# Side-chain chemistry of a minibinder against an MHD2 domain-containing protein

The site on this MHD2 domain-containing protein from Sordariomycetes posed a mixed chemical problem. Its helices presented a long stretch of leucine, valine and aromatic side chains, interrupted and bordered by arginines and other polar groups. A 64-residue minibinder had to cover the greasy surface while accommodating those polar neighbours. Everything said here about binding derives from computed structures and outcomes, not from measurements.

Target sequence: MDEPLRVLRRNLDFLSRALSAASLRRVWYEALYRLQDTLWNGVLVRQSFTALGAAQFAHDAGALLALVDRYLPAGSSALEPLRQGLRLLNLPSSSSAPAAGAGPTTMTLKEAADRAFASNEEARRLLEELGLEALTPTNARQILERRVENSESIGW

Starting binder: MKKKLKVTKEELETFKNLYKQMIKIAQIMPSYGTDDESKEETKEEIKEDMEEAYEEFKKEVKLE

Backbone model:
């Protein structure tokens, strides 16, 4: 992924010097909203992910978001739902980081799924506790069931 | 009465390449999932969505 990002950076460097900030924002924001929608519908809520795949997705999307923010102040807000969805997708599958004696209160994938599917009220509390206010209860359920640990598929 | 952004030929080519790179980046991301059958369909959908975005962008600009 490094080469496309490098070329994208060079393109944005040129355009940011050639156009007013207002002009670049006007035309670049539309592309970002389209990208958010395409990645959300085609990848995030459509694919199934192992822990490794979820981490890879978040790592590469994070690099893109950082690049966007370099050239458009708060520009990555167009991709905020994706950012938050990836944080939810990457909840740990079983254990808090330290298991020996002083475990943190880290939300697990199973705990989040149990709460998200209990009710919309509980799902909203879950999202507020995690700081994921761009997501709805429906979003949370869609994302949490994309982890292979939460799959209910029975071979159809 | 449309308000179009005037761009040079070099700026337009740079925007075209910008969209190409966005497509390349987005097309990597289905590969992180486990469903091999849907990946190629998703890559094509991403390309189509972003090419449509590029066509809409062209309506907002005109060559100097």
């Amino acid at each position: 992924m490094d080469e496309p990002l490098r070329v994208l950076r060079r393109n944005l460097d040129f355009l940011s010097r050639a156009l007013s900030a207002a002009s670049l924002r006007r035309v670049w924001y539309e592309a970002l909203y389209r990208l958010q929608d395409t990645l959300w519908n085609g990848v995030l809520v459509r694919q199934s992910f192992t822990a490794l795949g979820a981490a890879q997705f978040a790592h590469d999307a994070g690099a893109l978001l950082a690049l966007v923010d370099r050239y458009l102040p708060a520009g990555s807000s167009a991709l905020e739902p994706l950012r938050q969805g990836l944080r939810l997708l990457n909840l740990p599958s079983s254990s808090s980081a330290p298991a020996a004696g002083a475990g943190p209160t880290t939300m697990t994938l199973k705990e989040a799924a149990d709460r998200a599917f209990a009710s919309n009220e509980e799902a909203r509390r879950l999202l507020e506790e995690l700081g994921l206010e761009a997501l709805t209860p429906t979003n949370a359920r869609q994302i949490l069931e994309r982890r292979v640990e939460n799959s209910e598929s029975i071979g159809w | 009465m449309k308000k179009k952004l005037k761009v040079t030929k070099e700026e337009l080519e740079t925007f075209k390449n910008l969209y190409k790179q966005m497509i390349k980046i987005a097309q990597i991301m289905p590969s992180y999932g486990t469903d091999d059958e849907s990946k190629e369909e998703t890559k094509e959908e991403i390309k189509e969505d972003m090419e449509e975005a590029y066509e809409e962008f062209k309506k907002e600009v005109k060559l100097e």

The binder met the target mainly through two helices and their connecting loop. At each step, a script edited the best design so far, and the result was compared with that design. All edits were in the binder.

## The hydrophobic patch around target V27

Step 1. From what the model said, F15W with E60L likely had no effect on binding. In helix 1, tryptophan retained the phenylalanine's contacts with target L15, L19, L24 and V27 and also reached W28. In helix 2, leucine exchanged a salt bridge to target R26 for contact with V27. The nonpolar gains may have offset the lost charge pair. Neither edit was kept.

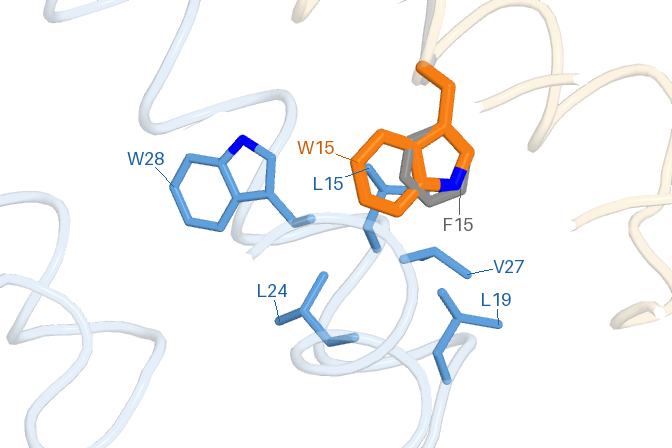
F15W beside target L15, L19, L24, V27 and W28, with the old side chain in gray, the new one in orange and target residues in blue. Throughout, dashed lines are the polar contacts of just the one model drawn; the text follows the consensus of the predictions, so the two can differ.

Step 2. The model suggested that F57L left affinity for the target lower than before. This helix 2 phenylalanine had rested against target V27, and leucine touched E30 and A31 as well. Binder D49 and M50, however, lost their contacts with target R34, so the cost may have arisen elsewhere along the helix. The edit was discarded.

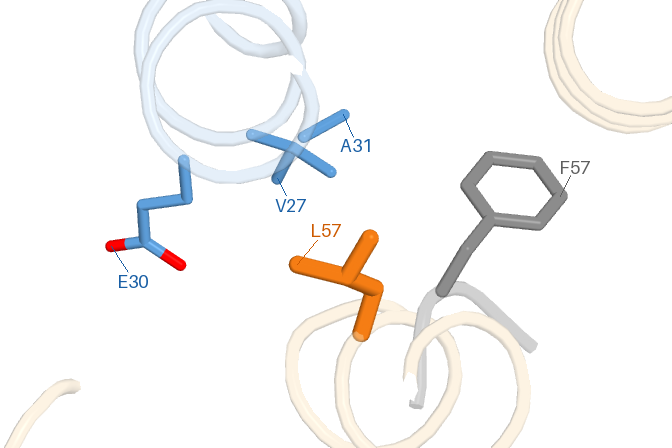
F57L with target V27, E30 and A31.

## The arginine-lined edge and the loop

Step 3. The complex bearing E41K and A53L, both in helix 2, was predicted to be looser than with the best design so far. Lysine replaced a salt bridge to target R46 with a nearby like charge. Leucine added target A31 to the alanine's contact with R34, whose salt bridge passed from binder E52 to E56. Repulsion was a plausible cause, although the edits were not separated. Both were dropped.

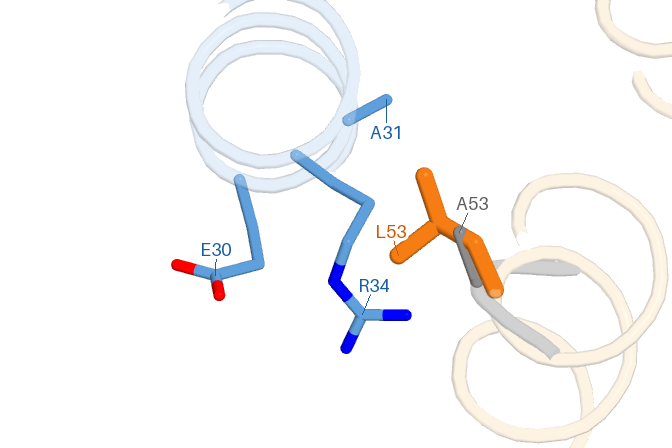
A53L with target E30, A31 and R34.

Step 4. According to the model, D35G likely made no difference to binding. The backbone of this loop aspartate had hydrogen-bonded to target Q47. Glycine made no persistent contact, and neighbouring binder T34 also lost its backbone bond to Q47. These bonds therefore seemed dispensable. The edit was not retained.

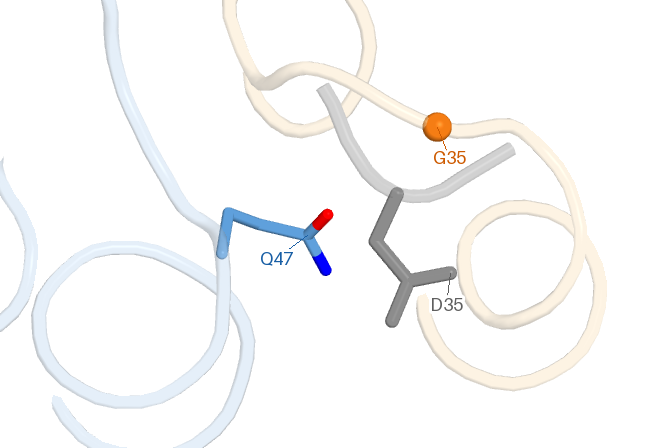
D35G near target Q47.

## Helix 1 and the surface around target W28

Step 5. The model suggested that M22H left affinity where it was. Methionine had contacted target W28, A31 and L35. Histidine traded A31 for L8 and hydrogen-bonded to W28, a bond that may have compensated for placing a polar ring among nonpolar groups. Methionine was kept.

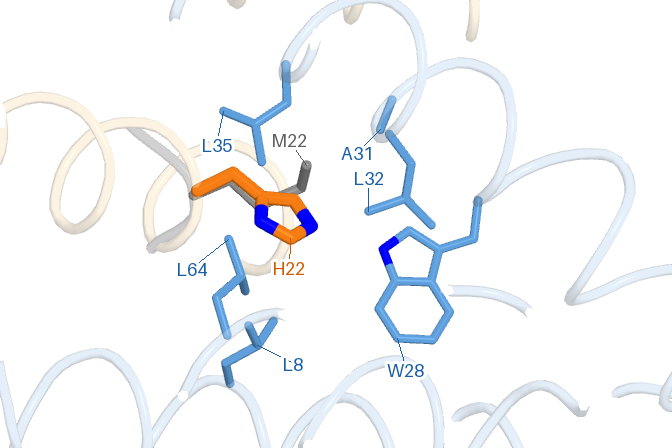
M22H among target L8, W28, A31, L32, L35 and L64.

Step 6. With L18F, the modelled complex was likely looser than with the best design so far. Phenylalanine touched the same target residues as leucine, L8, L12 and W28, so its bulk brought no new partner. Binder T34 and D35 lost their bonds to target Q47, but that loss had been tolerated in step 4. The contacts offered no clear explanation, and the edit was rejected.

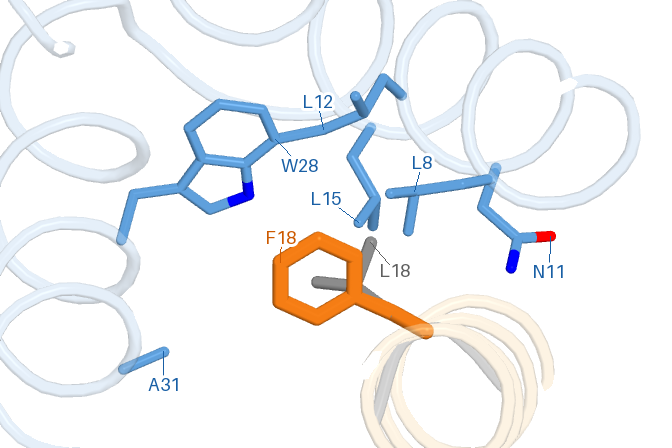
L18F among target L8, N11, L12, L15, W28 and A31.

Step 7. From what the model said, T14F with S38Q likely diminished binding. The new ring in helix 1 met only the threonine's partners, target N11, F14 and L15. In helix 2, glutamine gave up the serine's hydrogen bond to target Q47, bonded to R46 instead and lay against both. Binder T34, D35 and D49 lost backbone bonds to the target. Either enlargement could have disturbed the fit, and neither was kept.

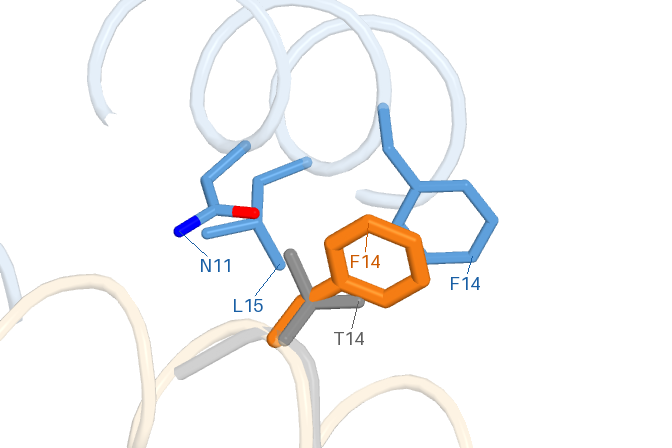
T14F beside target N11, F14 and L15.

Step 8. Predicted affinity was lower than before with L18W and E45L. Tryptophan added target A31 to the leucine's partners, while binder M22 lost contact with target W28. In helix 2, leucine only grazed target R46, with which glutamate had formed a salt bridge. Crowding at position 18 would agree with step 6, but the missing charge could also have been responsible. Both edits were discarded.

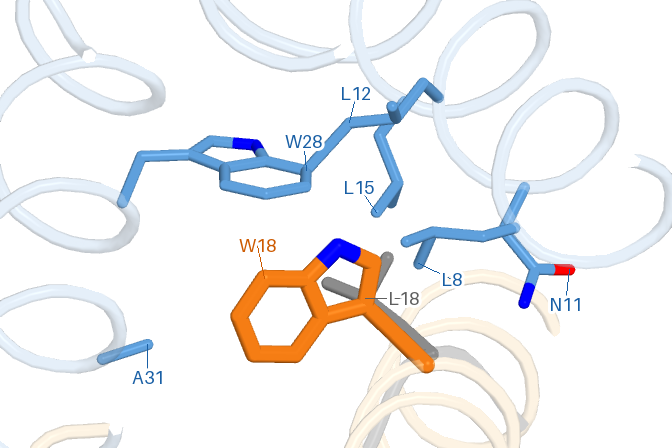
L18W among target L8, N11, L12, L15, W28 and A31.

Step 9. The complex carrying F15M and E45D was likely looser than with the best design so far, as modelled. Methionine held target L15, L19 and V27 but no longer reached L24. Aspartate preserved the salt bridge to target R46, with a shorter reach. These modest changes did not identify the cause, and the pair was dropped.

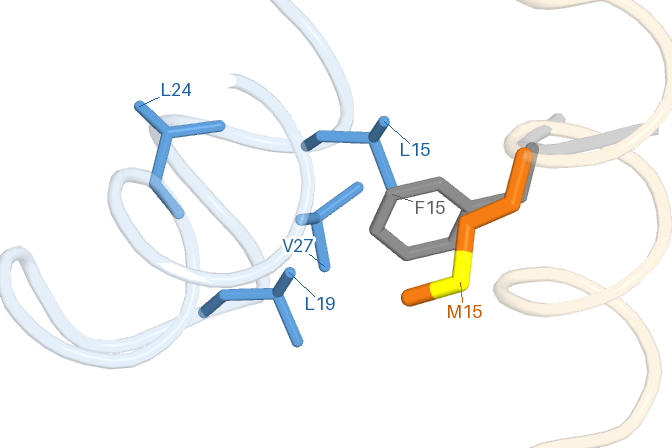
F15M with target L15, L19, L24 and V27.

## The helix ends near target V43 and Q47

Step 10. By the model's account, K39S likely had no effect on binding. Both lysine and serine made only glancing contact with target Q47, suggesting that this helix 2 position contributed little. The loop's backbone bonds to Q47 again disappeared without evident cost. The edit was not adopted.

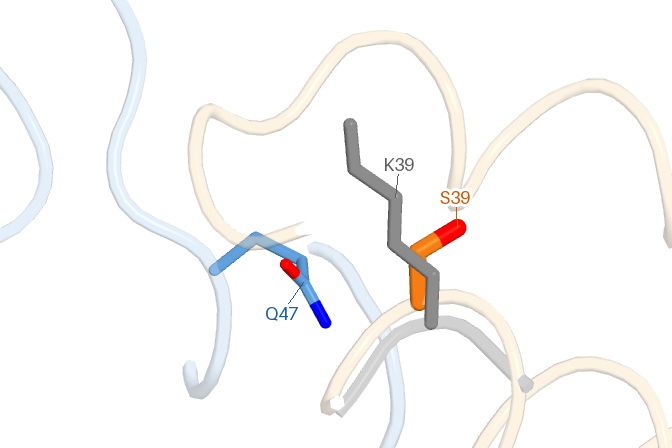
K39S near target Q47.

Step 11. The model suggested that P30N left affinity higher than before. Asparagine, late in helix 1, lay against target V43 just as proline had. The gains came nearby: binder M29 reached target L64, binder T34 met target F49, and binder T42 hydrogen-bonded to target Q47. Some contacts lapsed, including that of binder M22 with target W28. Proline constrains a helix and lacks a backbone NH, so its removal may have let this region settle more closely. P30N was carried forward into the best design so far.

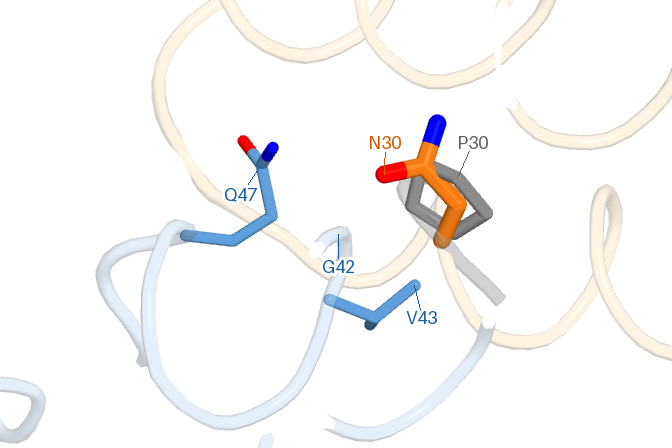
P30N with target G42, V43 and Q47.

## Outer positions along both helices

Step 12. On this new background, the complex bearing F57L was predicted to be no different from that with the best design so far. Leucine, like phenylalanine, contacted only target V27, and binder M22 regained target W28. The R34 contacts lost in step 2 were not lost here, suggesting that the edit's effect depended on its context. It was not kept at this step.

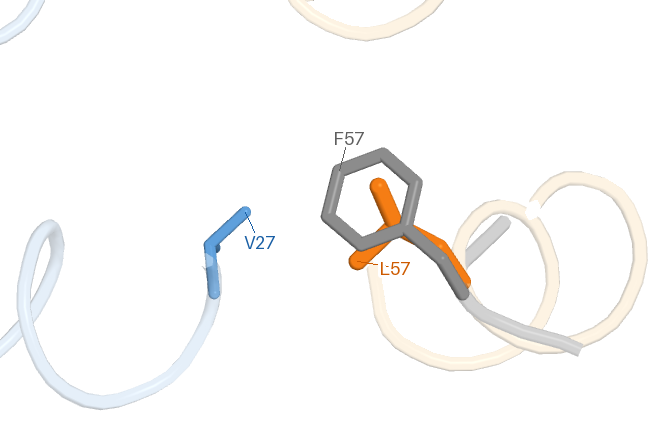
F57L against target V27.

Step 13. From what the model said, E11Q with N30K likely diminished binding. Glutamine preserved the helix 1 glutamate's contacts with target F14 and A18. Lysine touched target Q47 as well as V43, but the M29 and T34 contacts gained in step 11 vanished, as did the bond from binder S38 to target Q47. The long cationic chain may have unsettled this region, although the lost charge at position 11 could not be excluded. Both edits were rejected.

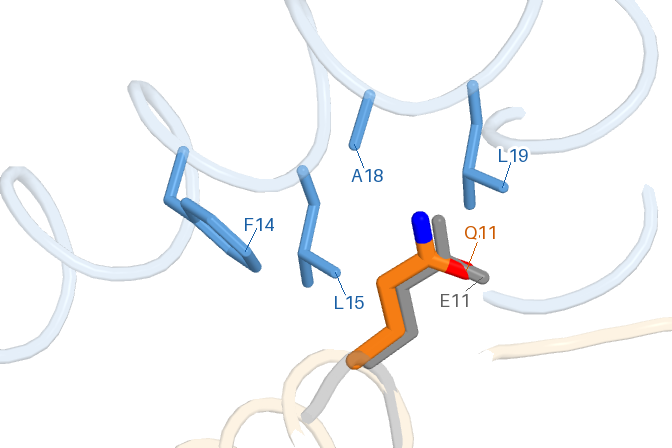
E11Q with target F14, L15, A18 and L19.

Step 14. The model indicated that E52Y left affinity where it was. In the best design so far, this helix 2 glutamate merely brushed target R34, and tyrosine did likewise. An aromatic ring can stack against arginine, but no such pairing emerged. Glutamate stayed.

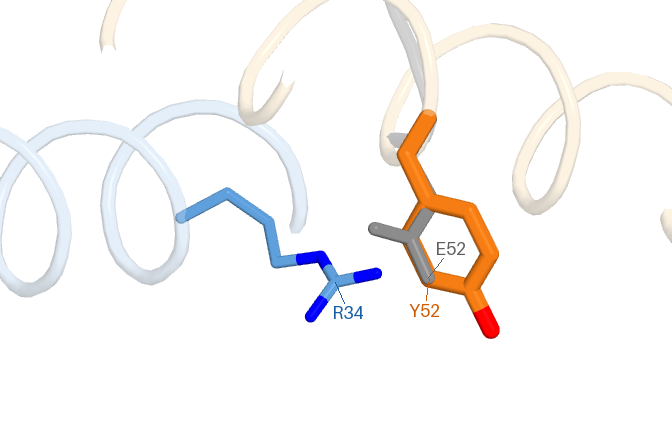
E52Y near target R34.

Step 15. With F15M and Y32L, the modelled complex was likely as tight as with the best design so far. Methionine matched the phenylalanine's contacts with target L15, L19 and V27. At the end of helix 1, leucine kept target Q56 and F57 but lost the tyrosine's contacts with G53 and D60, including the hydrogen bond to D60. Binder M22 gained target W28 and L32, perhaps compensating. Neither edit was retained.

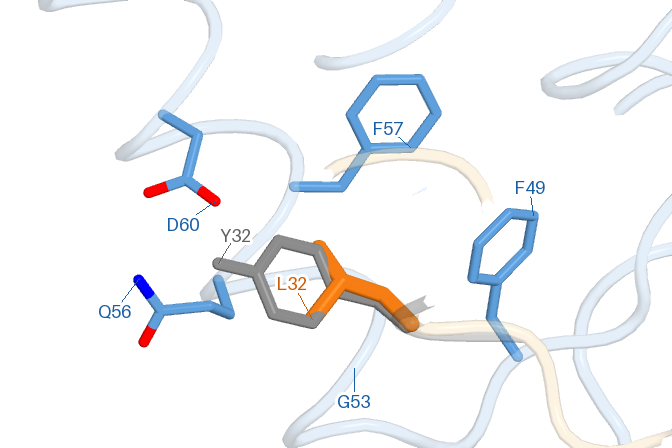
Y32L with target F49, G53, Q56, F57 and D60.

## Polar groups at the middle of the interface

Step 16. According to the model, L18D with F57L likely enhanced binding. Aspartate gave up target L12, stayed against L8 and W28, and hydrogen-bonded to both N11 and W28. A carboxylate can accept bonds from an asparagine amide and a tryptophan ring NH, which leucine and the aromatic replacements could not do. L57 still contacted target V27. Because F57L alone had been neutral on this background in step 12, L18D was the probable source of the gain, although it was never tried alone. Both edits were carried forward.

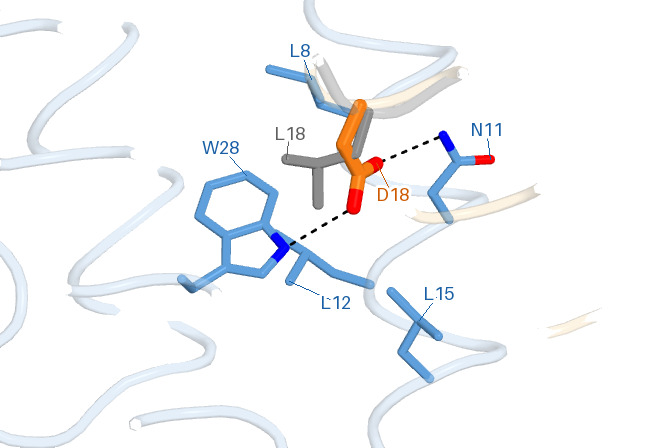
L18D among target L8, N11, L12, L15 and W28.

Step 17. The model suggested that D49G left affinity unchanged. Glycine kept the backbone hydrogen bond from helix 2 to target R34 but lost the aspartate's contact and hydrogen bond with target T38. That side chain apparently added little. The edit was not kept.

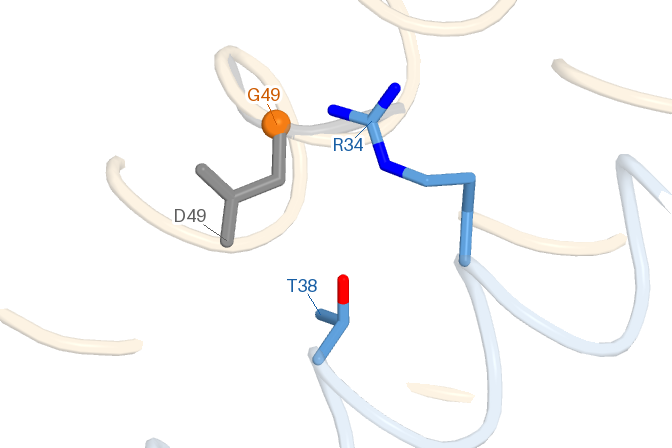
D49G with target R34 and T38.

## The resulting interface

The best design overall came from step 16 and carried L18D, P30N and F57L. It was predicted to bind far better than the starting design, and its interface was modelled with confidence.

Final binder: MKKKLKVTKEELETFKNDYKQMIKIAQIMNSYGTDDESKEETKEEIKEDMEEAYEELKKEVKLE

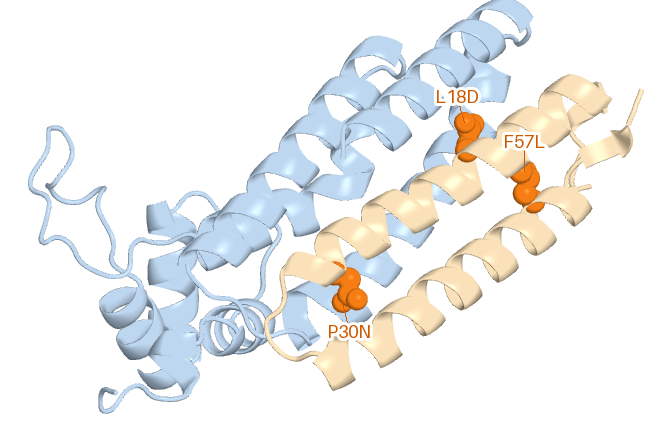
The whole final complex, with the target in pale blue, the binder in pale orange and side chains that differ from the start as orange spheres.

The predictions favored a largely nonpolar helix 1 face with a well-placed polar residue. Binder F15 covered target L15, L19 and V27, while binder M22, I25 and M29 covered the stretch including target W28, L35, L39 and L64. Within that face, position 18 favored a short acidic side chain able to bond to target N11 and W28. At position 30, asparagine was preferred to proline, and in the final model it also hydrogen-bonded to target Q47.

Along helix 2, the favored design offered acids to the target's arginines: E41 and E45 to R46, E52 and E56 to R34, and E60 to R26, though not all appeared essential. It placed a hydrophobic residue at position 57 against target V27. Individual substitutions at positions 22, 35, 39, 49 and 52 made little predicted difference.

The predictions argued against aromatic bulk at position 18. With less certainty, since these edits came in pairs, they also disfavored lysine at 30 or 41, larger side chains at 14, 38 or 53, and replacement of the glutamate at 45.